Designing a minibinder against a Geotalea hemerythrin family protein

A tyrosine sits in the middle of this helical site, with a cluster of acidic side chains to one side and a leucine and valine patch to the other. The target is a hemerythrin family protein from Geotalea, and the binder is an 88-residue minibinder.

Target sequence: MQLVKWDNTLTLGVEPFDDHHKHLVCLLNETYDLFIAGEKPSSLEEVIDELIDYATYHFSSEELWMVKLNYPKQEEHKKQHEEFSSRVVNFQRDLIQKGSTSTLEVLSFLQRWLVEHIKHSDGEYSRFIHNG

Starting binder: MEEELREYLELFRKARRTFKDAGDKKGVELADDIIDEAYELLREVRESGSKKDLEYAPVFLKFAYEEIKRALRRLRRRIRRERRRRRQ

Folding the sequences together gives this model.
Amino acid sequence: MQLVKWDNTLTLGVEPFDDHHKHLVCLLNETYDLFIAGEKPSSLEEVIDELIDYATYHFSSEELWMVKLNYPKQEEHKKQHEEFSSRVVNFQRDLIQKGSTSTLEVLSFLQRWLVEHIKHSDGEYSRFIHNG
Amino acid sequence: MEEELREYLELFRKARRTFKDAGDKKGVELADDIIDEAYELLREVRESGSKKDLEYAPVFLKFAYEEIKRALRRLRRRIRRERRRRRQ
């Protein structure tokens, strides 16, 4: 079962970031499958931690790429990544204290944020690189 | 920035030792690549301190730290799996 189905609207044509985005979607769908299967909170916490770790790695990779290219909106883009990071610290704490009650809220946030970020903000740098 | 690069180099060298002691060849290779670039960047910052180098260095260190952290996390999961198999 897929919380997010990969399709061409998520494809930017920029490697390695298309691969990173596919992996993030894979981790998100895995977490959802474990949640629906009734897996215990510690198993869900582990996969969510992996998702957040991979997202943070992916963001750092984008930021390095943007500084190398002198991308004009790099500071604006980094600020979005920082906002994500601030939000997920709170989510990790909540999962420890509230368990499965907060898991769906975390998954819903991650799904919406990642999909919108990929489509809009990452789409902007894709258009920049293809037009420049 | 020079002091920050030196602090991260210490971190990366400790990570390299952890990978080596655990027989994680890919981790050693990753750490070596990062350490080499960090030393090259340290030299460039000391020699010129150009605006480009000073903008690039913190972003590189963040990326390198995230790469090392992920590799160490992967190693720790492998060690835990090995411990569970030995108890069974």

Every structure and every effect on binding here comes from computation, not experiment.

The binder docks through its third helix. Its Tyr56 and Val59 cover the target's Leu64 and Val67, while its Phe63, Glu67 and Arg70 surround that central tyrosine, target Tyr57. Binder Lys62 and Arg73 form salt bridges with target Glu63 and Asp53, respectively. All mutations are in the binder, and each round builds on the current lead, meaning the best design so far.

Round 1 changes glutamate 55 to arginine and arginine 73 to glutamine. Against the starting design, the variant is predicted to bind more weakly. Glu55 only grazes target Val67, whereas Arg73 pairs with target Asp53 through a charge that glutamine lacks. That loss is a plausible cause, but the variant cannot be placed reliably, and both mutations are dropped.

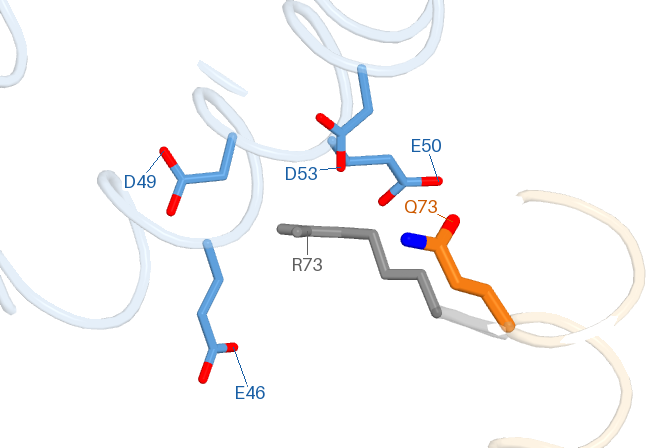
Arginine 73 to glutamine near target Asp49, Glu50 and Asp53, with the old side chain gray, the new one orange and target residues blue. Only one of the repeated predictions is pictured each time, with dashes for its possible hydrogen bonds; the discussion ignores those that don't recur across predictions.

When lysine 62 to phenylalanine and glutamate 67 to aspartate are modeled in round 2, the complex is destabilized. Phenylalanine cannot replace the salt bridge to target Glu63, and the shorter aspartate may fall short of target Tyr57. No dependable structure emerges, and either could be responsible.

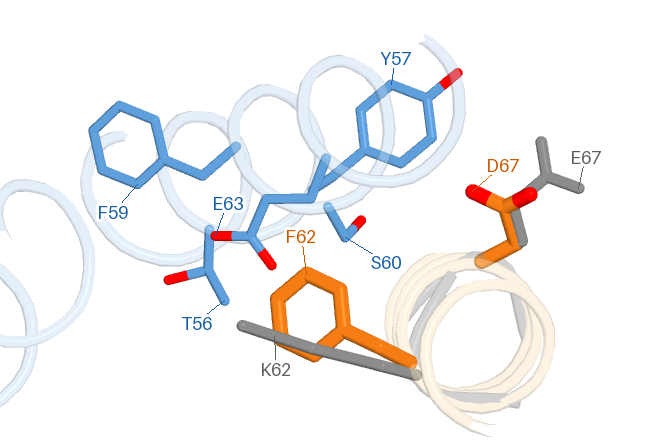
Lysine 62 to phenylalanine and glutamate 67 to aspartate, overlaid on the earlier pose near target Tyr57, Ser60 and Glu63.

Round 3, glutamate 55 to aspartate with arginine 73 to valine, seems to hurt predicted binding. The docking is uncertain, but valine cannot form the salt bridge to target Asp53, and its branched side chain generally suits helices poorly. The starting design remains the current lead.

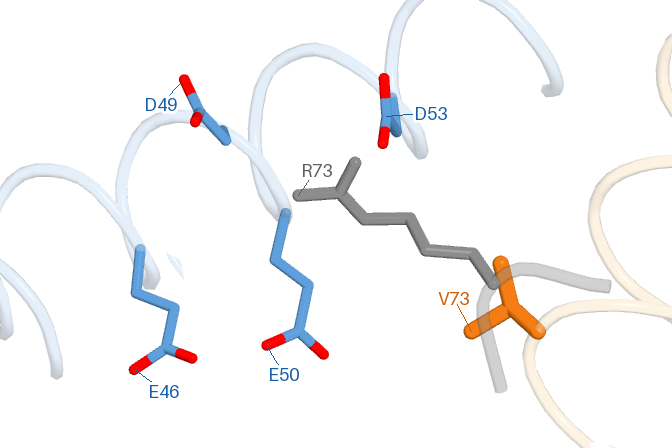
Arginine 73 to valine beside target Asp49, Glu50 and Asp53.

Round 4 takes arginine 70 to tyrosine, and the variant is predicted to bind far more tightly than the current lead. Arginine rests against target Tyr54 and Tyr57. Tyrosine instead lies against target Glu50, Asp53 and Tyr54 and hydrogen bonds to His23 and Glu50, so the gain probably comes from a rigid ring that both packs and positions a hydroxyl. Elsewhere, binder Glu66 gains a hydrogen bond to target Thr56, binder Arg73 meets target Glu50, and binder Arg80 pairs with target Glu46. Tyr70 is carried forward.

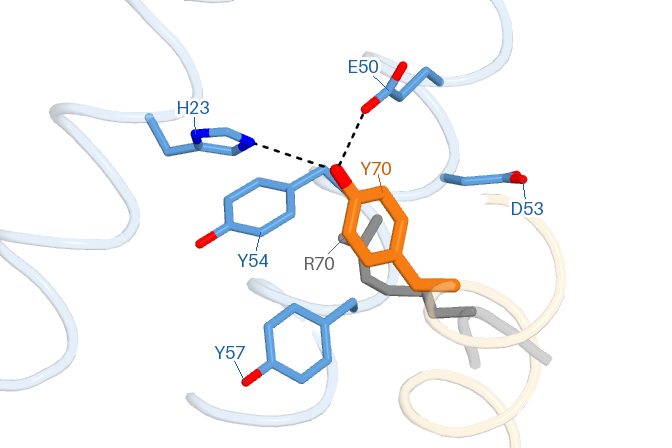
Arginine 70 to tyrosine among target His23, Glu50, Asp53, Tyr54 and Tyr57.

Modeling lysine 62 to glycine in round 5 destabilizes the complex severely. Lysine lies across target Ser60 and pairs with Glu63. Glycine can do neither and also tends to loosen helices, which may be why the variant finds no convincing fit.

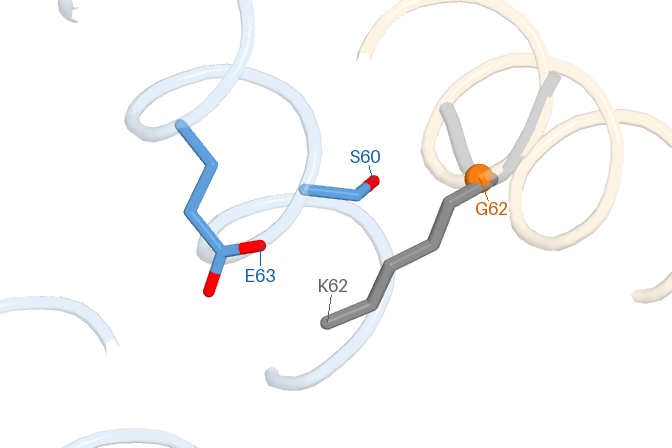
Lysine 62 to glycine, overlaid on the earlier pose beside target Ser60 and Glu63.

In round 6, tyrosine 56 to asparagine looks very damaging to predicted binding. The tyrosine covers target Leu64, Val67 and Lys68. The new contacts cannot be read reliably, but a small polar amide is presumably a poor cover for that largely greasy patch.

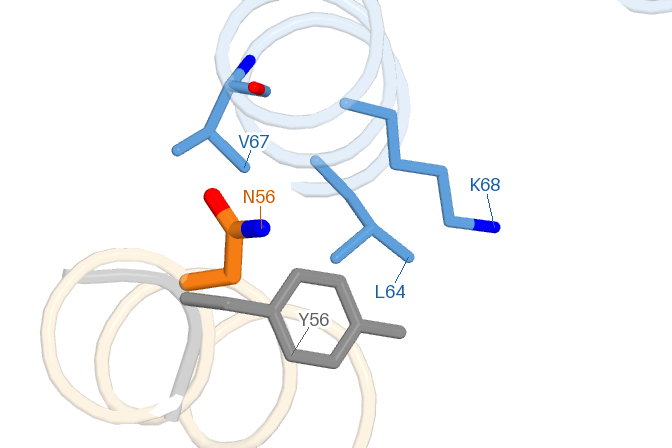
Tyrosine 56 to asparagine, overlaid on the earlier pose beside target Leu64, Val67 and Lys68.

Round 7 pairs lysine 25 to arginine with arginine 77 to lysine, and this variant is expected to bind more tightly than the current lead. Position 25, on the binder's second helix, has no lasting contact with the target in either form, and position 77 keeps its salt bridge to target Glu50. The contacts do not explain the gain. Both mutations are kept.

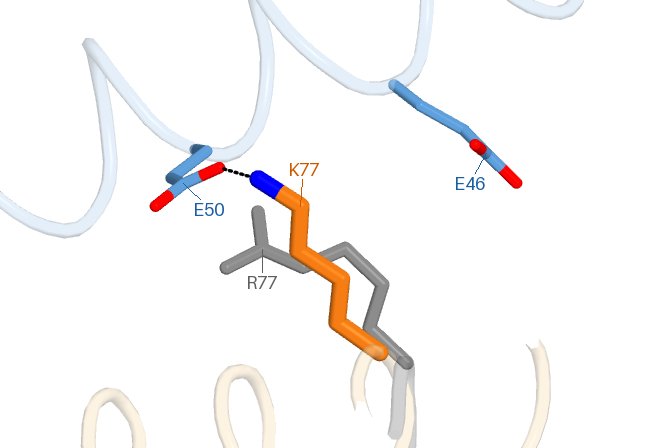
Arginine 77 to lysine near target Glu46 and Glu50.

When glutamate 55 to aspartate is modeled alone in round 8, the complex is essentially unaffected. Only a faint brush with target Val67 disappears, and the mutation is not adopted. This points toward valine 73 as the problem in round 3, although the background has since changed.

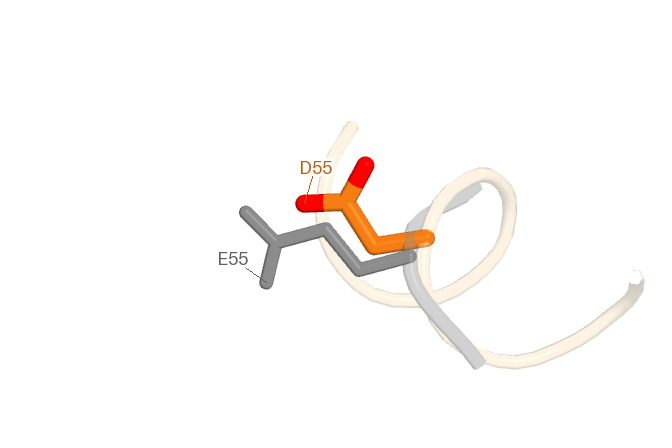
Glutamate 55 to aspartate, with no target residue near enough to draw.

Round 9, valine 59 to isoleucine plus arginine 73 to lysine, seems to hurt predicted binding badly. Val59 nestles against target Glu63, Leu64 and Val67, while binder Arg73 now lies along target Asp49 and Glu50 and still bridges to Asp53. Isoleucine may crowd its spot, or lysine may lack arginine's reach. The variant has no trustworthy placement, so neither idea can be checked.

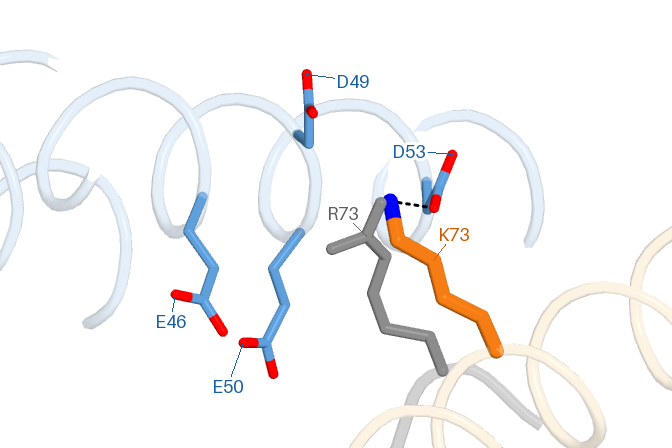
Arginine 73 to lysine near target Asp49, Glu50 and Asp53.

Round 10 combines phenylalanine 63 to leucine with tyrosine 70 to arginine, and computed binding is far weaker than the current lead's. No clear binding mode remains. Undoing round 4 could be explanation enough, so the cost of taking the Phe63 ring away from target Tyr57, Ser60, Ser61 and Leu64 stays unknown.

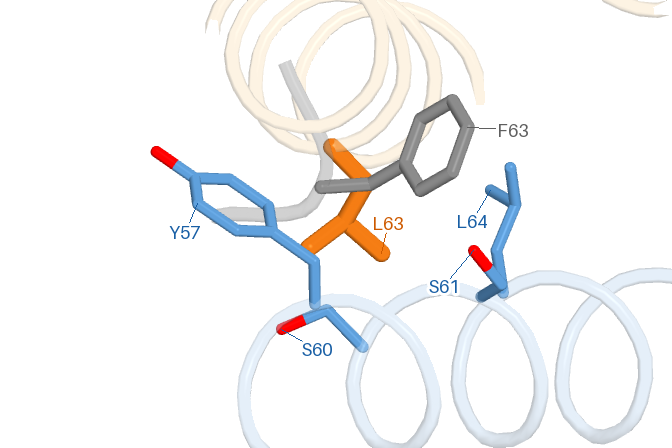
Phenylalanine 63 to leucine among target Tyr57, Ser60, Ser61 and Leu64.

With arginine 80 to histidine in round 11, the modeled complex is about as stable as before. The salt bridge to target Glu46 goes, and histidine makes no consistent contact. Ion pairs at an interface's rim often add little because water competes for them, which may apply here. Arg80 stays.

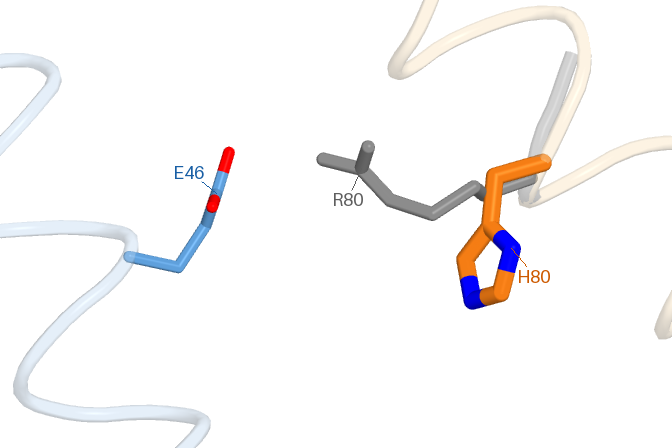
Arginine 80 to histidine beside target Glu46.

In round 12, glutamate 67 to arginine with lysine 69 to glutamine appears to cut predicted binding sharply. In the current lead, Glu67 leans on target Tyr57 and binder Lys69 pairs with target Asp53. The variant's position is unresolved, and the lost ion pair, the charge reversal or both could be at fault.

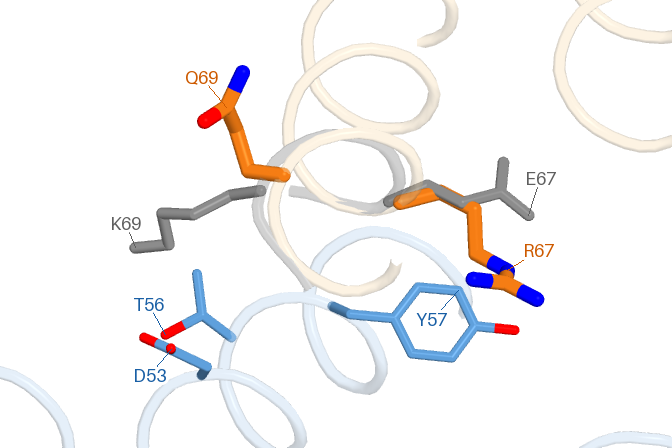
Glutamate 67 to arginine and lysine 69 to glutamine near target Asp53, Thr56 and Tyr57.

Round 13 changes arginine 73 to leucine, and the variant is predicted to bind far more weakly than the current lead. Leucine still touches target Glu50 and Asp53, but the salt bridge and the contact with target Asp49 are gone. This mutation isolates position 73, and suggests that nonpolar packing cannot replace a long, positive side chain among these carboxylates.

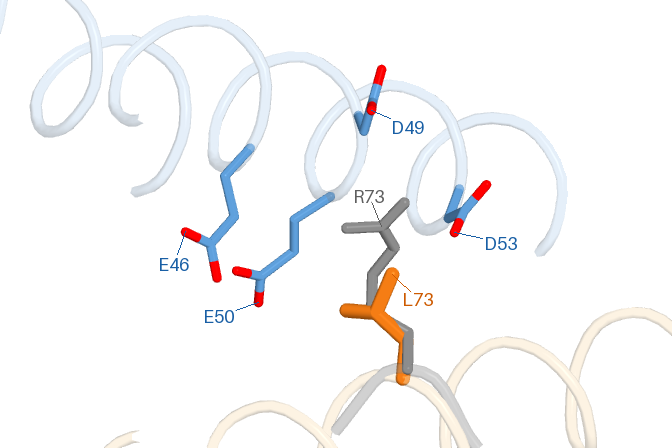
Arginine 73 to leucine facing target Asp49, Glu50 and Asp53.

When glutamate 66 to asparagine is modeled in round 14, the complex is stabilized. Glutamate hydrogen bonds to target Thr56 and lies against Thr56, Tyr57 and Ser60. Asparagine stays against the first two and hydrogen bonds to the Thr56 backbone and to Ser60. The shorter amide likely fits these polar groups better, and shedding a negative charge near an acidic surface may help too. Asn66 joins the current lead.

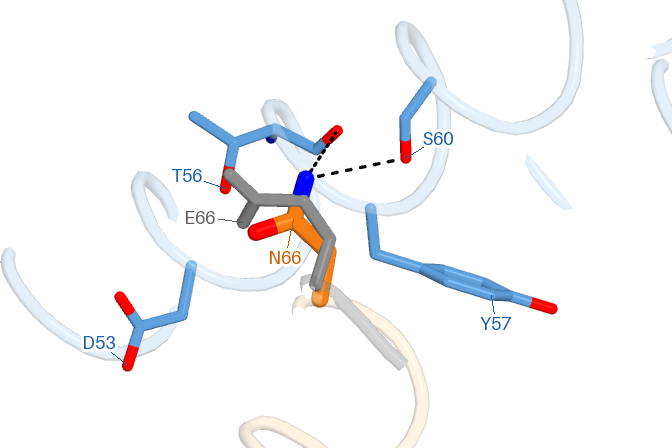
Glutamate 66 to asparagine among target Asp53, Thr56, Tyr57 and Ser60.

Round 15, tyrosine 70 to glutamate, seems to hurt predicted binding. Glutamate settles against target Tyr54 and Tyr57, as the original arginine does, without the hydrogen bonds to His23 and Glu50. Binder Asn66 also loses its packing against target Thr56, and binder Arg73 against target Asp49, so the ring may help seat its neighbors.

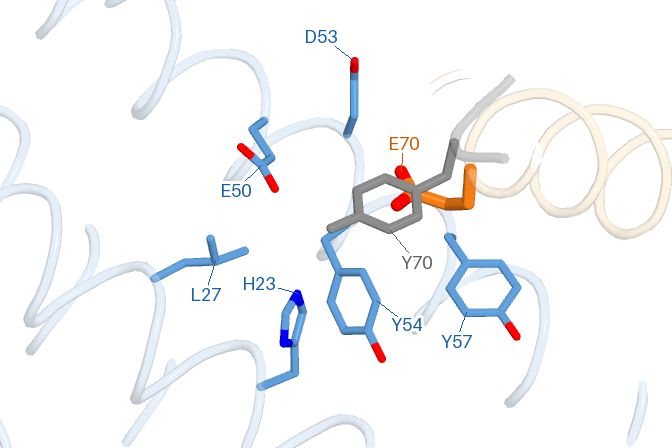
Tyrosine 70 to glutamate among target His23, Glu50, Tyr54 and Tyr57.

Round 16 brings lysine 69 to isoleucine and arginine 73 to methionine, with expected binding far weaker than the current lead's. Both original residues form salt bridges to target Asp53. The variant cannot be docked with confidence, plausibly because two hydrophobic side chains leave that acid without either partner.

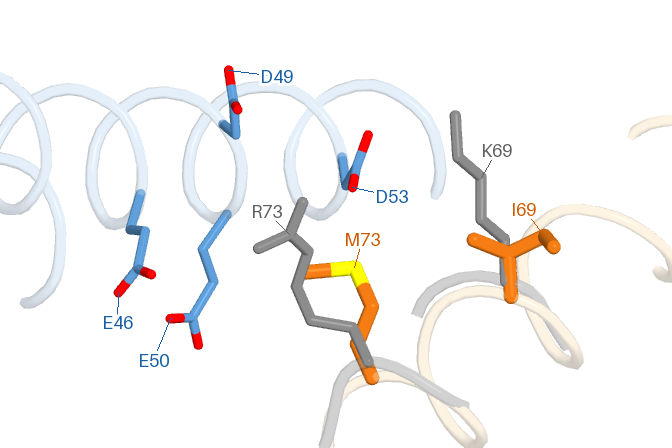
Lysine 69 to isoleucine and arginine 73 to methionine near target Asp49, Glu50 and Asp53.

Modeling tyrosine 70 to lysine in round 17 greatly destabilizes the complex. The ring and hydroxyl that engage target His23, Glu50, Asp53 and Tyr54 are gone, and no reliable arrangement takes their place. Arginine, glutamate and lysine all trail tyrosine, so shape and hydrogen bonding appear to matter more here than charge of either sign.

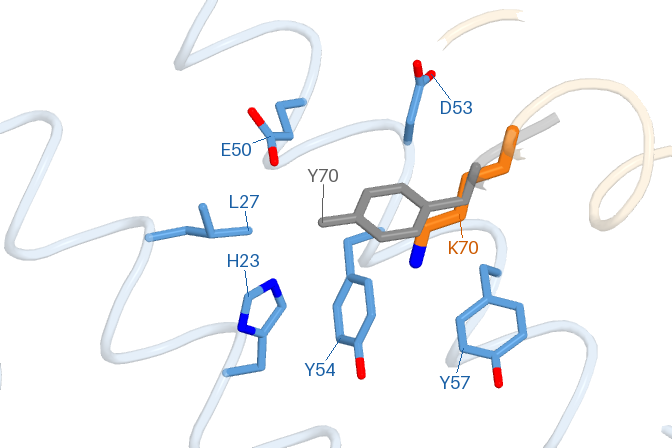
Tyrosine 70 to lysine among target His23, Glu50, Asp53 and Tyr54.

In round 18, glutamate 67 to tyrosine seems not to matter for predicted binding. Either side chain rests on target Tyr57. Binder Arg73 gains packing against target Asp53, and binder Arg74 a salt bridge to target Glu50, but these bring no net benefit, and Glu67 stays.

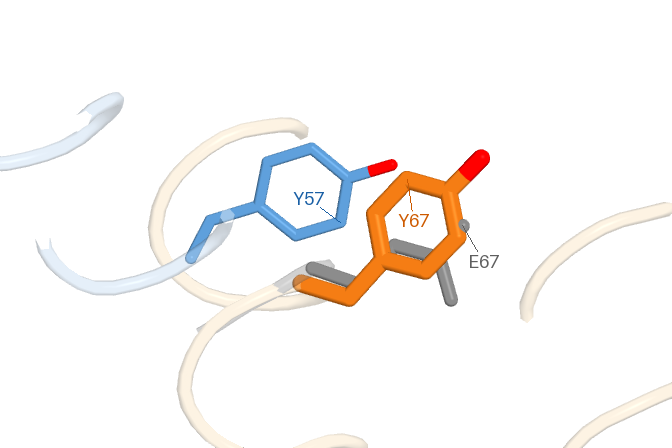
Glutamate 67 to tyrosine beside target Tyr57.

The best design overall comes from round 14 and carries lysine 25 to arginine, glutamate 66 to asparagine, arginine 70 to tyrosine and arginine 77 to lysine. It is predicted to bind far better than the start, with a confidently modeled interface.

Final binder: MEEELREYLELFRKARRTFKDAGDRKGVELADDIIDEAYELLREVRESGSKKDLEYAPVFLKFAYNEIKYALRRLRKRIRRERRRRRQ

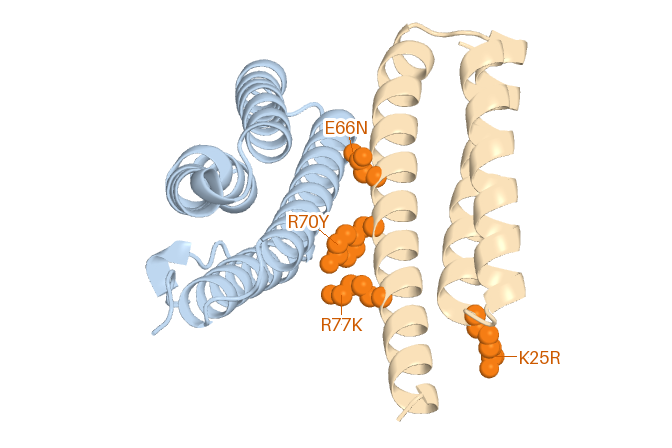
The whole final complex, with the target pale blue, the binder pale orange and side chains that differ from the start as orange spheres.

For this target, the predictions favor a helix whose chemistry changes along its length. At the hydrophobic patch, they prefer binder Tyr56 to a small polar residue. Binder Val59 and Phe63 pack alongside, though neither is tested alone. In the middle, they favor Lys62 pairing with target Glu63, and a short neutral amide at binder position 66 for target Thr56 and Ser60. At the acidic end, the key binder residues are Tyr70, reaching target His23 and Glu50, and Arg73, pairing with target Asp53, with binder Lys69 and Lys77 adding salt bridges.

The predictions argue against a flexible charged residue at binder position 70, glycine at 62, or replacing Arg73, since every variant that does so fares worse. Binder positions 55, 67 and 80 look more forgiving, accepting aspartate, tyrosine and histidine, respectively, with little computed change.